The binder, an antibody Fv, covers a stretch of helix and the loop that follows it on a TraR/DksA family transcriptional regulator from a Porticoccaceae bacterium. This surface mixes charged and polar side chains with hydrophobic ones. All structures and binding changes described here come from computation, and none has been observed experimentally.

Target sequence: MMITQNNSKHFKEILLAMKCQILELNKTSEESKKPVLLDQSSIGRVSRVDAIQQQQMAEASSRRRLIKIKNIEIALNKIKLNEFGICIECGDDIALGRLEIDPTYTKCVNCA

Starting design: VH: EVQLVESGGGLVKPGGSLRLSCAASGYTLSLVRLHWVRQAPGKGLEWIGYINTGIGRTHYNEKFKTRFTISVDKAKNSAYLQMNSLRAEDTAVYYCTRDTNYGLSLDYWGQGTLVTVSS VL: DIQMTQSPSSLSASVGDRVTITCRASEDLEYEVAWYQQKPGKVPKLLIYDTDILETGVPSRFSGTGSGTDYTLTISSLQPEDVATYFCQQTQEVPITFGQGTKLEIK

This is the structural model for those sequences.
Amino acid sequence: MMITQNNSKHFKEILLAMKCQILELNKTSEESKKPVLLDQSSIGRVSRVDAIQQQQMAEASSRRRLIKIKNIEIALNKIKLNEFGICIECGDDIALGRLEIDPTYTKCVNCA
Amino acid sequence: EVQLVESGGGLVKPGGSLRLSCAASGYTLSLVRLHWVRQAPGKGLEWIGYINTGIGRTHYNEKFKTRFTISVDKAKNSAYLQMNSLRAEDTAVYYCTRDTNYGLSLDYWGQGTLVTVSS
Amino acid sequence: DIQMTQSPSSLSASVGDRVTITCRASEDLEYEVAWYQQKPGKVPKLLIYDTDILETGVPSRFSGTGSGTDYTLTISSLQPEDVATYFCQQTQEVPITFGQGTKLEIK
């Protein structure tokens, strides 16, 4: 199914919400140590967790969030240019259901 | 490293045609949009257009749309600017450049190729 | 089309001076602004994107700010190697448009 103007607005809203959430997590992670309700890991339950290991996990998580923000911005830019939802390998439409799972996908299921 | 190398510039008479080439190397998976920008001697920057190298979609500055065509050869990892009906005011250095994919800022520039349109 | 008006057209300053260059857009850019440096005889180089994010390898004396239609590039302490023409660019939409450039010289 081709991307329409209504579908583009829908995915733009999802992408902006995802970006906002990640930026809030980055700000909290850098400025203060808070009990993390958003962290589904049980790391906070293990009081003996090595401080070095916690720092390494936080740095890896921070890098992963940075990559996610870039992918969101790429997708938003594609929406602006009317290039969203097209597989970068074969040029076919990416299925709307696949984009509902993750609107940052750039390949259809056959090219993935 | 990513490199963009333009070629094909030279002297051409008014009304003539010229095809510029942009060879890309060291490219990443995200080399998706390639732009042409020109700069007349001693002047500012003027955007010509881009091609999305993955899907072949083009956008042009309306000033050039009827005379200039951007194309890509994926097998050669190269883009082209076909310029027709050239005029003296088309005299400029022509750059190929790419954007960052998450915006329209232009992070890699070729060295440019000079086109001179003169009788 | 979004027009970009850059000022001043040229300026001279001394080493160590704080230098500002402004760019005014005909529409709200929502922080979608890039700045380029072009040294004499060289190609343009991206300095800043998204108003205030420095490209890798750009010295920290360069900074950007702004909102809405008004954006500024600042060099906090001018160095001899900063002699160049500077361009702003709106990154909001196609067609891409640039300011006319600011030629910066050392006194």

Numbering runs sequentially along each chain. Binder residues are marked heavy or light, and all others belong to the target. At the start, heavy Arg33, Tyr50 and Asn52 gather around Glu83, heavy CDR-H3 rests against Lys70, Glu73 and Ile74, and the light chain meets Lys80 and Leu81.

## Mutant 1

What happens with heavy Y50R/G54L/N101G/L104F, spread over CDR-H2 and CDR-H3?

Prediction: It ranks far lower than the starting design. No reliable binding pose emerges, so new contacts cannot be read. The replacements remove heavy Tyr50, which hydrogen-bonds to Glu83, and heavy Asn101, which rests on Ile74, while adding bulk near Ile88 and Leu81. Any of these could be responsible.

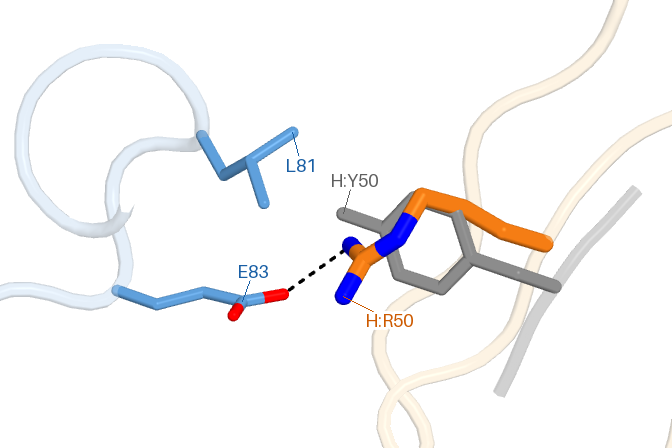
Heavy Y50R beside Leu81 and Glu83, with the old side chain gray, the new one orange and target residues blue. Dashes in these pictures mark polar contacts in a single prediction; the text follows the consensus of the predictions, so the two can differ.

## Mutant 2

How does heavy R33F/Y50K/N101D/G103S, which touches all three heavy loops, compare?

Prediction: The ranking is about the same, and the starting design stays. In CDR-H1, heavy Phe33 lies against Leu81 and Glu83 but gives up arginine's salt bridge to Glu83 and hydrogen bond to Asn77. Heavy Lys50 and Arg57 now pair with Glu83, which may compensate. Heavy Asp101 makes a backbone hydrogen bond with Asn77, and heavy Ser103 only grazes the target.

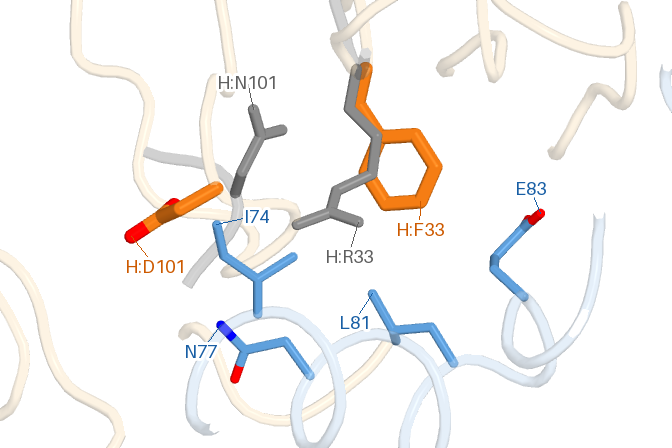
Heavy R33F/N101D with Ile74, Asn77, Leu81 and Glu83.

## Mutant 3

What does heavy Y50K/R57K/N101T/Y102H do in CDR-H2 and CDR-H3?

Prediction: The modelled interaction gets much weaker. Without a dependable pose, only the original contacts offer clues: heavy Arg57 bonds to the Asn82 backbone, and heavy Tyr102 covers Lys70, Glu73 and Ile74. Mutant 2 accommodates heavy Lys50, so the other replacements, or the combination, are the likelier cause.

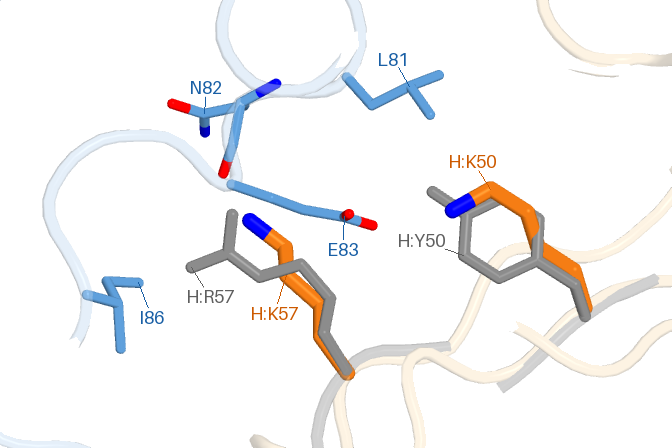
Heavy Y50K/R57K laid onto the earlier pose, near Leu81, Asn82, Glu83 and Ile86.

## Mutant 4

What comes of heavy G103S/L106F, both in CDR-H3?

Prediction: This pair ranks higher and is carried forward. Heavy Ser103 only brushes Asn77, as glycine does, and heavy position 106 has no lasting target contact with either side chain. Asn77 changes partners, losing its hydrogen bond to heavy Arg33 and gaining a backbone hydrogen bond with heavy Asn101. Direct contacts do not explain the gain, though replacing a flexible glycine and adding an aromatic ring might steady the loop.

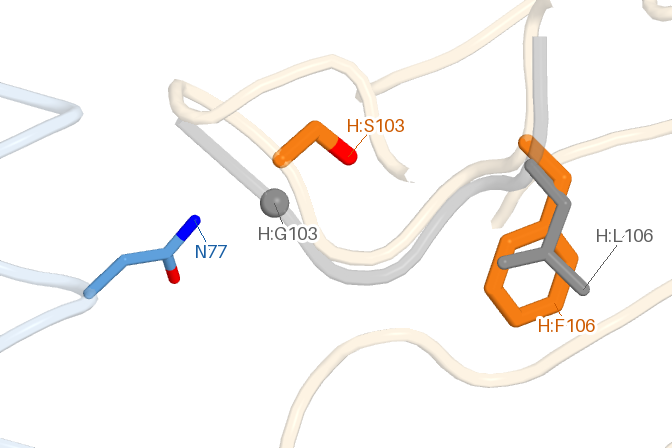
Heavy G103S/L106F shown with Asn77.

## Mutant 5

How does heavy V32S/R33H/Y102S with light Q92D fare?

Prediction: It ranks lower than the best design so far. Heavy His33 offers Glu83 a hydrogen bond in place of a salt bridge, and the small heavy Ser102 gives up tyrosine's packing on Lys70, Glu73 and Ile74. In CDR-L3, light Asp92 loses the backbone hydrogen bond with Lys80, and light Val94 leaves Leu81. Heavy position 32 stays off the target. The loss is plausibly cumulative.

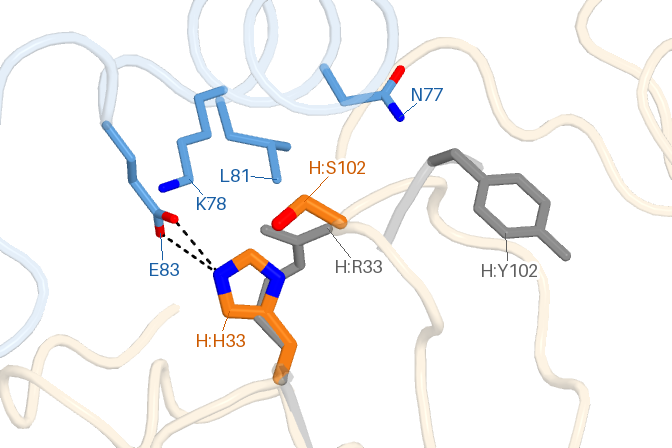
Heavy Y102S/R33H with Asn77, Lys78, Leu81 and Glu83, the old binder laid onto the new pose.

## Mutant 6

What is the effect of heavy N52K/N101V, in CDR-H2 and CDR-H3?

Prediction: The ranking drops sharply. The model settles on no convincing pose. Heavy Asn52 normally hydrogen-bonds to Glu83, and lysine, despite its complementary charge, may be too long for that spot. Branched valine could also disturb the backbone bond between heavy position 101 and Asn77. The two effects cannot be separated.

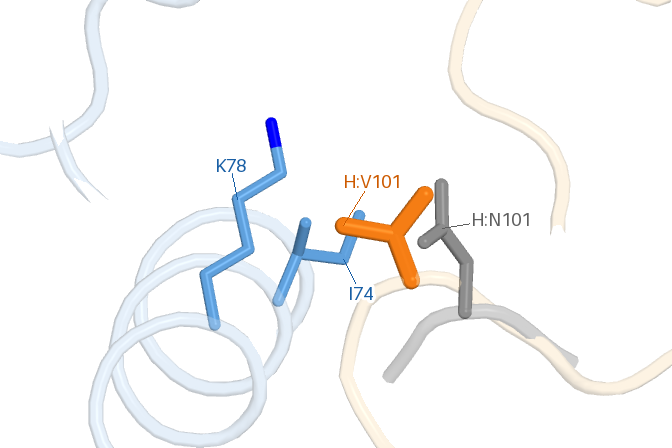
Heavy N101V laid onto the earlier pose, near Ile74 and Lys78.

## Mutant 7

And heavy N101D/Y102N, side by side in CDR-H3?

Prediction: The modelled interaction gets stronger, making this the best design so far. Heavy Asp101, nearly the same shape as asparagine, keeps both the Ile74 packing and the backbone bond with Asn77. Heavy Asn102 still lies against Lys70, Glu73 and Ile74, and its amide adds a hydrogen bond to Glu73. That bond may help, as may a negative charge in this lysine-rich region.

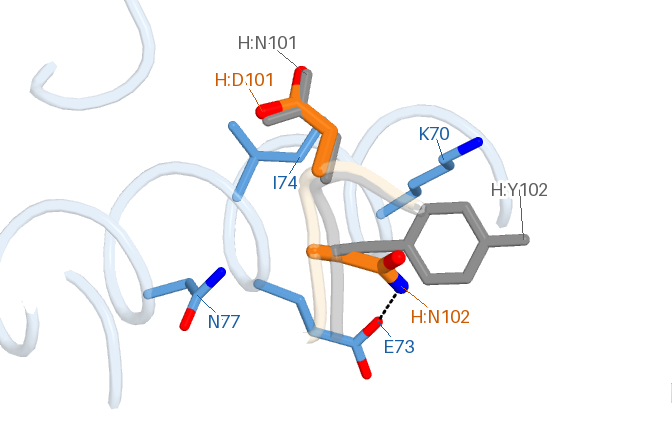
Heavy Y102N/N101D with Lys70, Glu73, Ile74 and Asn77.

## Mutant 8

Where does heavy L31V/G54R/R57G/T100I, across the three heavy loops, rank?

Prediction: It falls far below the best design so far. No trustworthy pose is found. Glycine removes the heavy Arg57 side chain that lies against Glu83, while heavy Arg54 brings bulk near Cys87, Ile88 and Gly91. Heavy Leu31 and Thr100 only skim the target beforehand. Losing heavy Arg57 is one plausible cause among several.

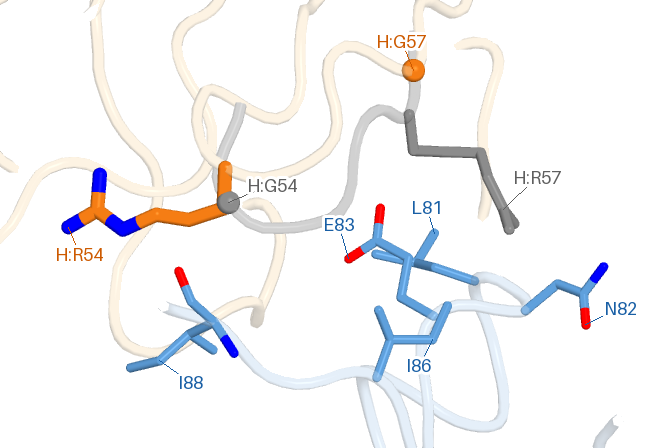
Heavy G54R/R57G laid onto the earlier pose, near Leu81, Asn82, Glu83, Ile86 and Ile88.

## Mutant 9

What follows from heavy R33H with light E32D, in the first loop of each chain?

Prediction: The modelled interaction weakens. Heavy His33 packs against Leu81 and Glu83, trading arginine's salt bridge for a hydrogen bond. The shorter light Asp32 still pairs with Lys80, but the binder shifts. Heavy Tyr50 gains contact with Leu81, heavy Ile55 moves from Glu83 and Ile86 to Ile88, and heavy Asp101 leaves Ile74. The losses apparently outweigh the gains.

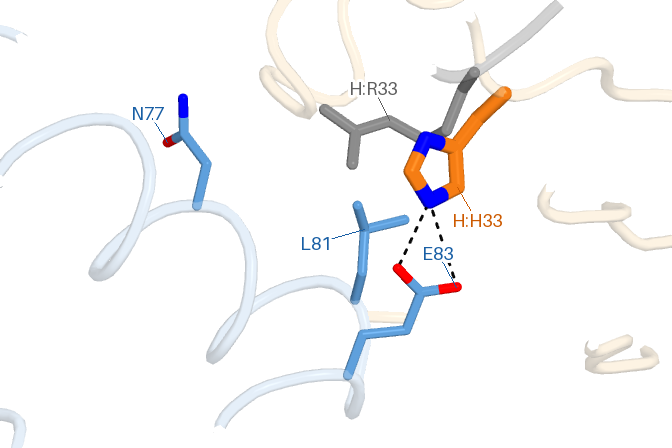
Heavy R33H with Asn77, Leu81 and Glu83.

## Mutant 10

What about heavy R33H/N102I with light Q92F/I96A?

Prediction: This mutant ranks lower. Heavy His33 again hydrogen-bonds to Glu83. Nonpolar heavy Ile102 cannot keep the side-chain bond to Glu73 and lies against Asn77 and Lys78 instead. In CDR-L3, light Phe92 loses the backbone bond with Lys80, while light position 96 remains off the target. Heavy Asp101 gains a salt bridge to Lys70, seemingly too little to offset these changes and the packing lost on Ile74 and Ile86.

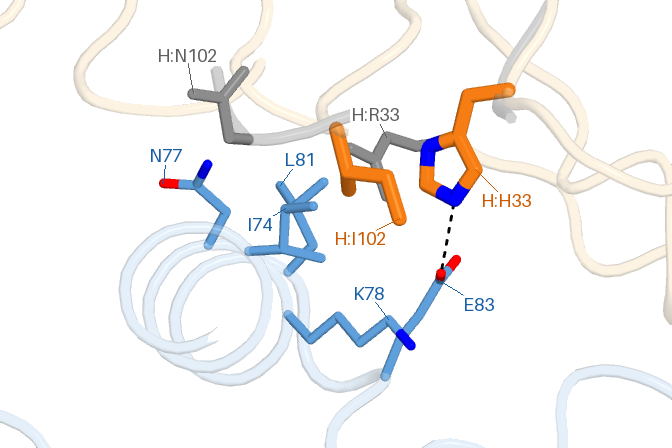
Heavy N102I/R33H with Ile74, Asn77, Lys78, Leu81 and Glu83, the old binder laid onto the new pose.

## Mutant 11

How does CDR-H2 respond to heavy Y50E/G54T?

Prediction: A much weaker modelled interaction results. The pose is too uncertain to read. Glutamate at heavy position 50 would put a negative charge where tyrosine bonds to Glu83, so repulsion is a reasonable inference. Heavy Thr54, a branched residue replacing glycine near Ile88, may also contribute.

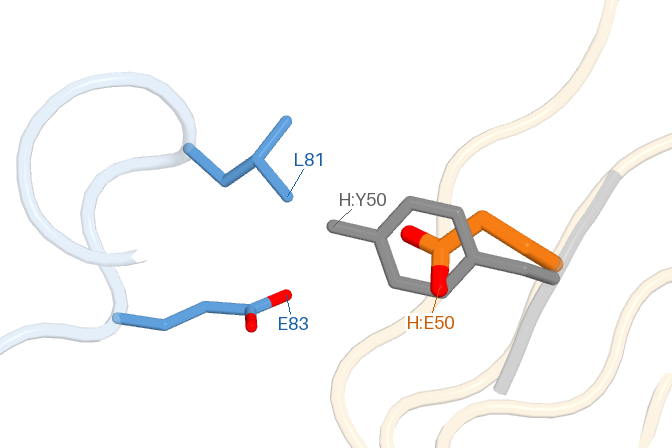
Heavy Y50E laid onto the earlier pose, beside Leu81 and Glu83.

## Mutant 12

What happens when heavy T100K joins light Q92D, in the third loop of each chain?

Prediction: The pair ranks far lower. No credible pose appears. Heavy Thr100 sits at the edge of Lys70, where another lysine could be repelled. Light Asp92 might seem suited to Lys80, but the existing bond there uses the backbone, and in mutant 5 aspartate forms no salt bridge.

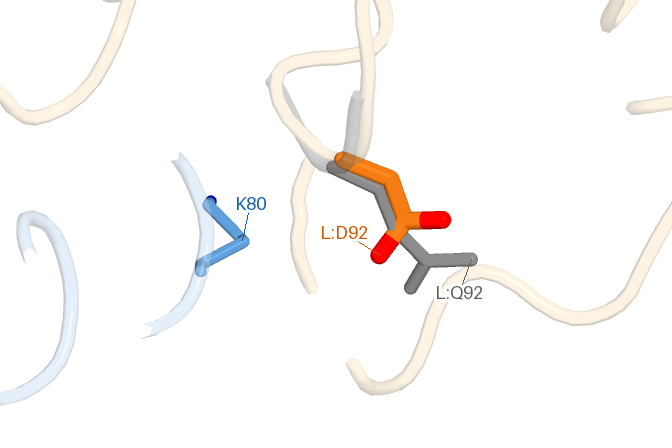
Light Q92D laid onto the earlier pose, beside Lys80.

## Mutant 13

What does heavy R33H/T53P/G54K with light Q92L bring?

Prediction: It ranks higher and becomes the best design so far. In CDR-H2, heavy Lys54 forms a salt bridge with Glu89, which heavy Ile55 now also touches. Heavy Pro53 stays off the target but may shape the loop. The binder shifts, with heavy His33 packing against Leu81 and bonding to Glu83, and heavy Tyr50 moving from Glu83 to Leu81 and its backbone. Light Leu92 only grazes Lys12 and Lys80. The new charge pair is an appealing explanation, though no mutant isolates it.

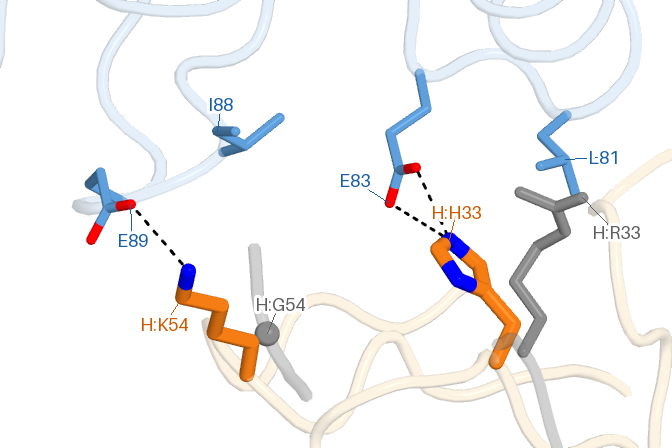
Heavy R33H/G54K with Leu81, Glu83, Ile88 and Glu89, the old binder laid onto the new pose.

## Mutant 14

How does heavy S103F with light I53T, in CDR-H3 and CDR-L2, compare?

Prediction: The modelled interaction gets weaker. By now heavy Ser103 makes a backbone hydrogen bond with Lys80. Phenylalanine loses it, and heavy Asp101 loses its bond with Asn77, suggesting that the ring displaces the loop. Light Thr53 drops a faint contact with Ser47. Heavy Tyr50 regains Glu83, apparently without making up the difference.

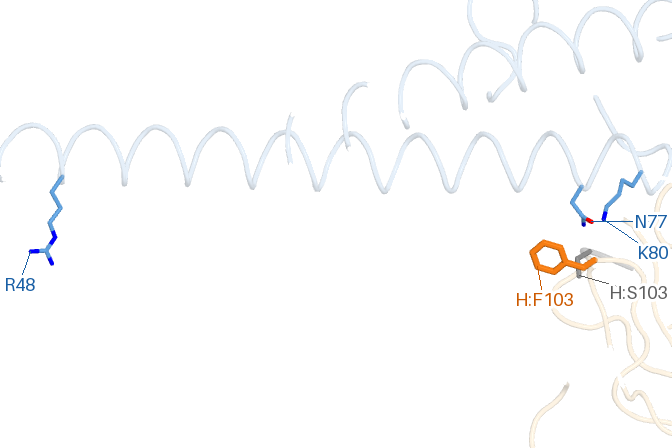
Heavy S103F with Arg48, Asn77 and Lys80.

## Mutant 15

What results from heavy H33R with light T91Q, in CDR-H1 and CDR-L3?

Prediction: It ranks below the best design so far. Heavy Arg33 restores the salt bridge to Glu83 but lacks histidine's packing on Leu81, and the longer light Gln91 loses a backbone bond with Lys80. Heavy Tyr50 returns to Glu83, while heavy Ile55 leaves Glu89 and heavy Arg57 stops packing against Glu83. The salt bridge seems insufficient to cover these losses.

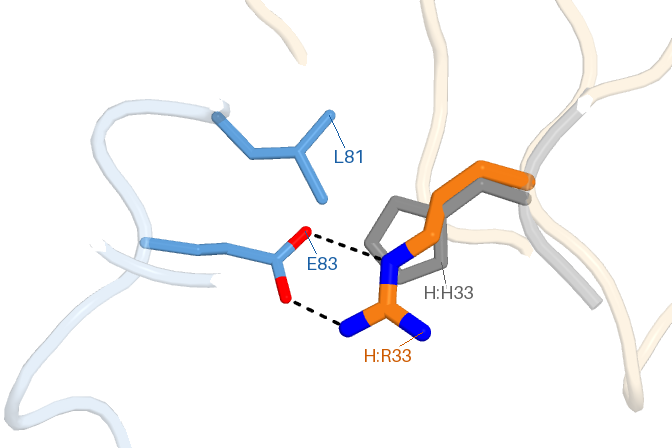
Heavy H33R with Leu81 and Glu83.

## What this target wants

The overall best is mutant 13, carrying heavy R33H/T53P/G54K/N101D/Y102N/G103S/L106F and light Q92L. It ranks far higher than the starting design, and its predicted interface is moderately confident.

Final design: VH: EVQLVESGGGLVKPGGSLRLSCAASGYTLSLVHLHWVRQAPGKGLEWIGYINPKIGRTHYNEKFKTRFTISVDKAKNSAYLQMNSLRAEDTAVYYCTRDTDNSLSFDYWGQGTLVTVSS VL: DIQMTQSPSSLSASVGDRVTITCRASEDLEYEVAWYQQKPGKVPKLLIYDTDILETGVPSRFSGTGSGTDYTLTISSLQPEDVATYFCQQTLEVPITFGQGTKLEIK

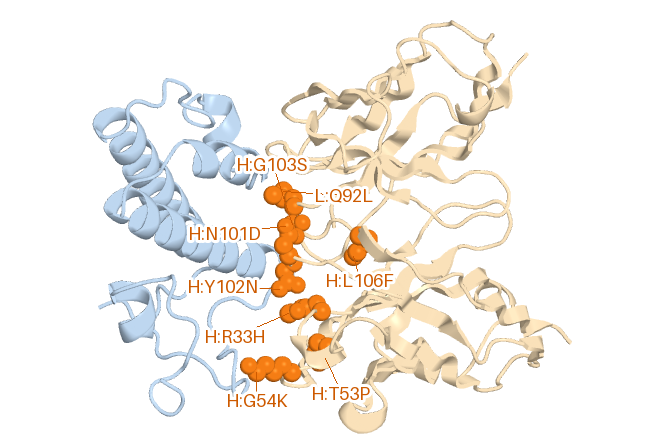
The whole final complex, with the target pale blue, the binder pale orange and side chains that differ from the start as orange spheres.

The predictions favor an interface centered on Lys80, Leu81 and Glu83. Lys80 takes an acidic partner at light Glu32 and backbone hydrogen bonds involving heavy Ser103, light Thr91 and light Val94. Leu81 suits rings and hydrophobic side chains, supplied by heavy His33, Tyr50 and Leu104 and light Val94. Glu83 takes hydrogen-bond donors at heavy His33 and Asn52, with heavy Arg57 alongside. Histidine at heavy position 33 depends on its context, since it also appears in lower-ranking mutants.

Around this center, the favored design has compact polar residues at heavy positions 101 to 103 and complementary charges: heavy Lys54 with Glu89, light Glu30 with Lys12, and light Asp52 with Arg45.

The predictions argue against an acid at heavy position 50, lysine at heavy positions 52 or 100, removal of heavy Arg57, and larger side chains at heavy position 103 or light position 91. Each warning comes from combined replacements, so it remains an inference.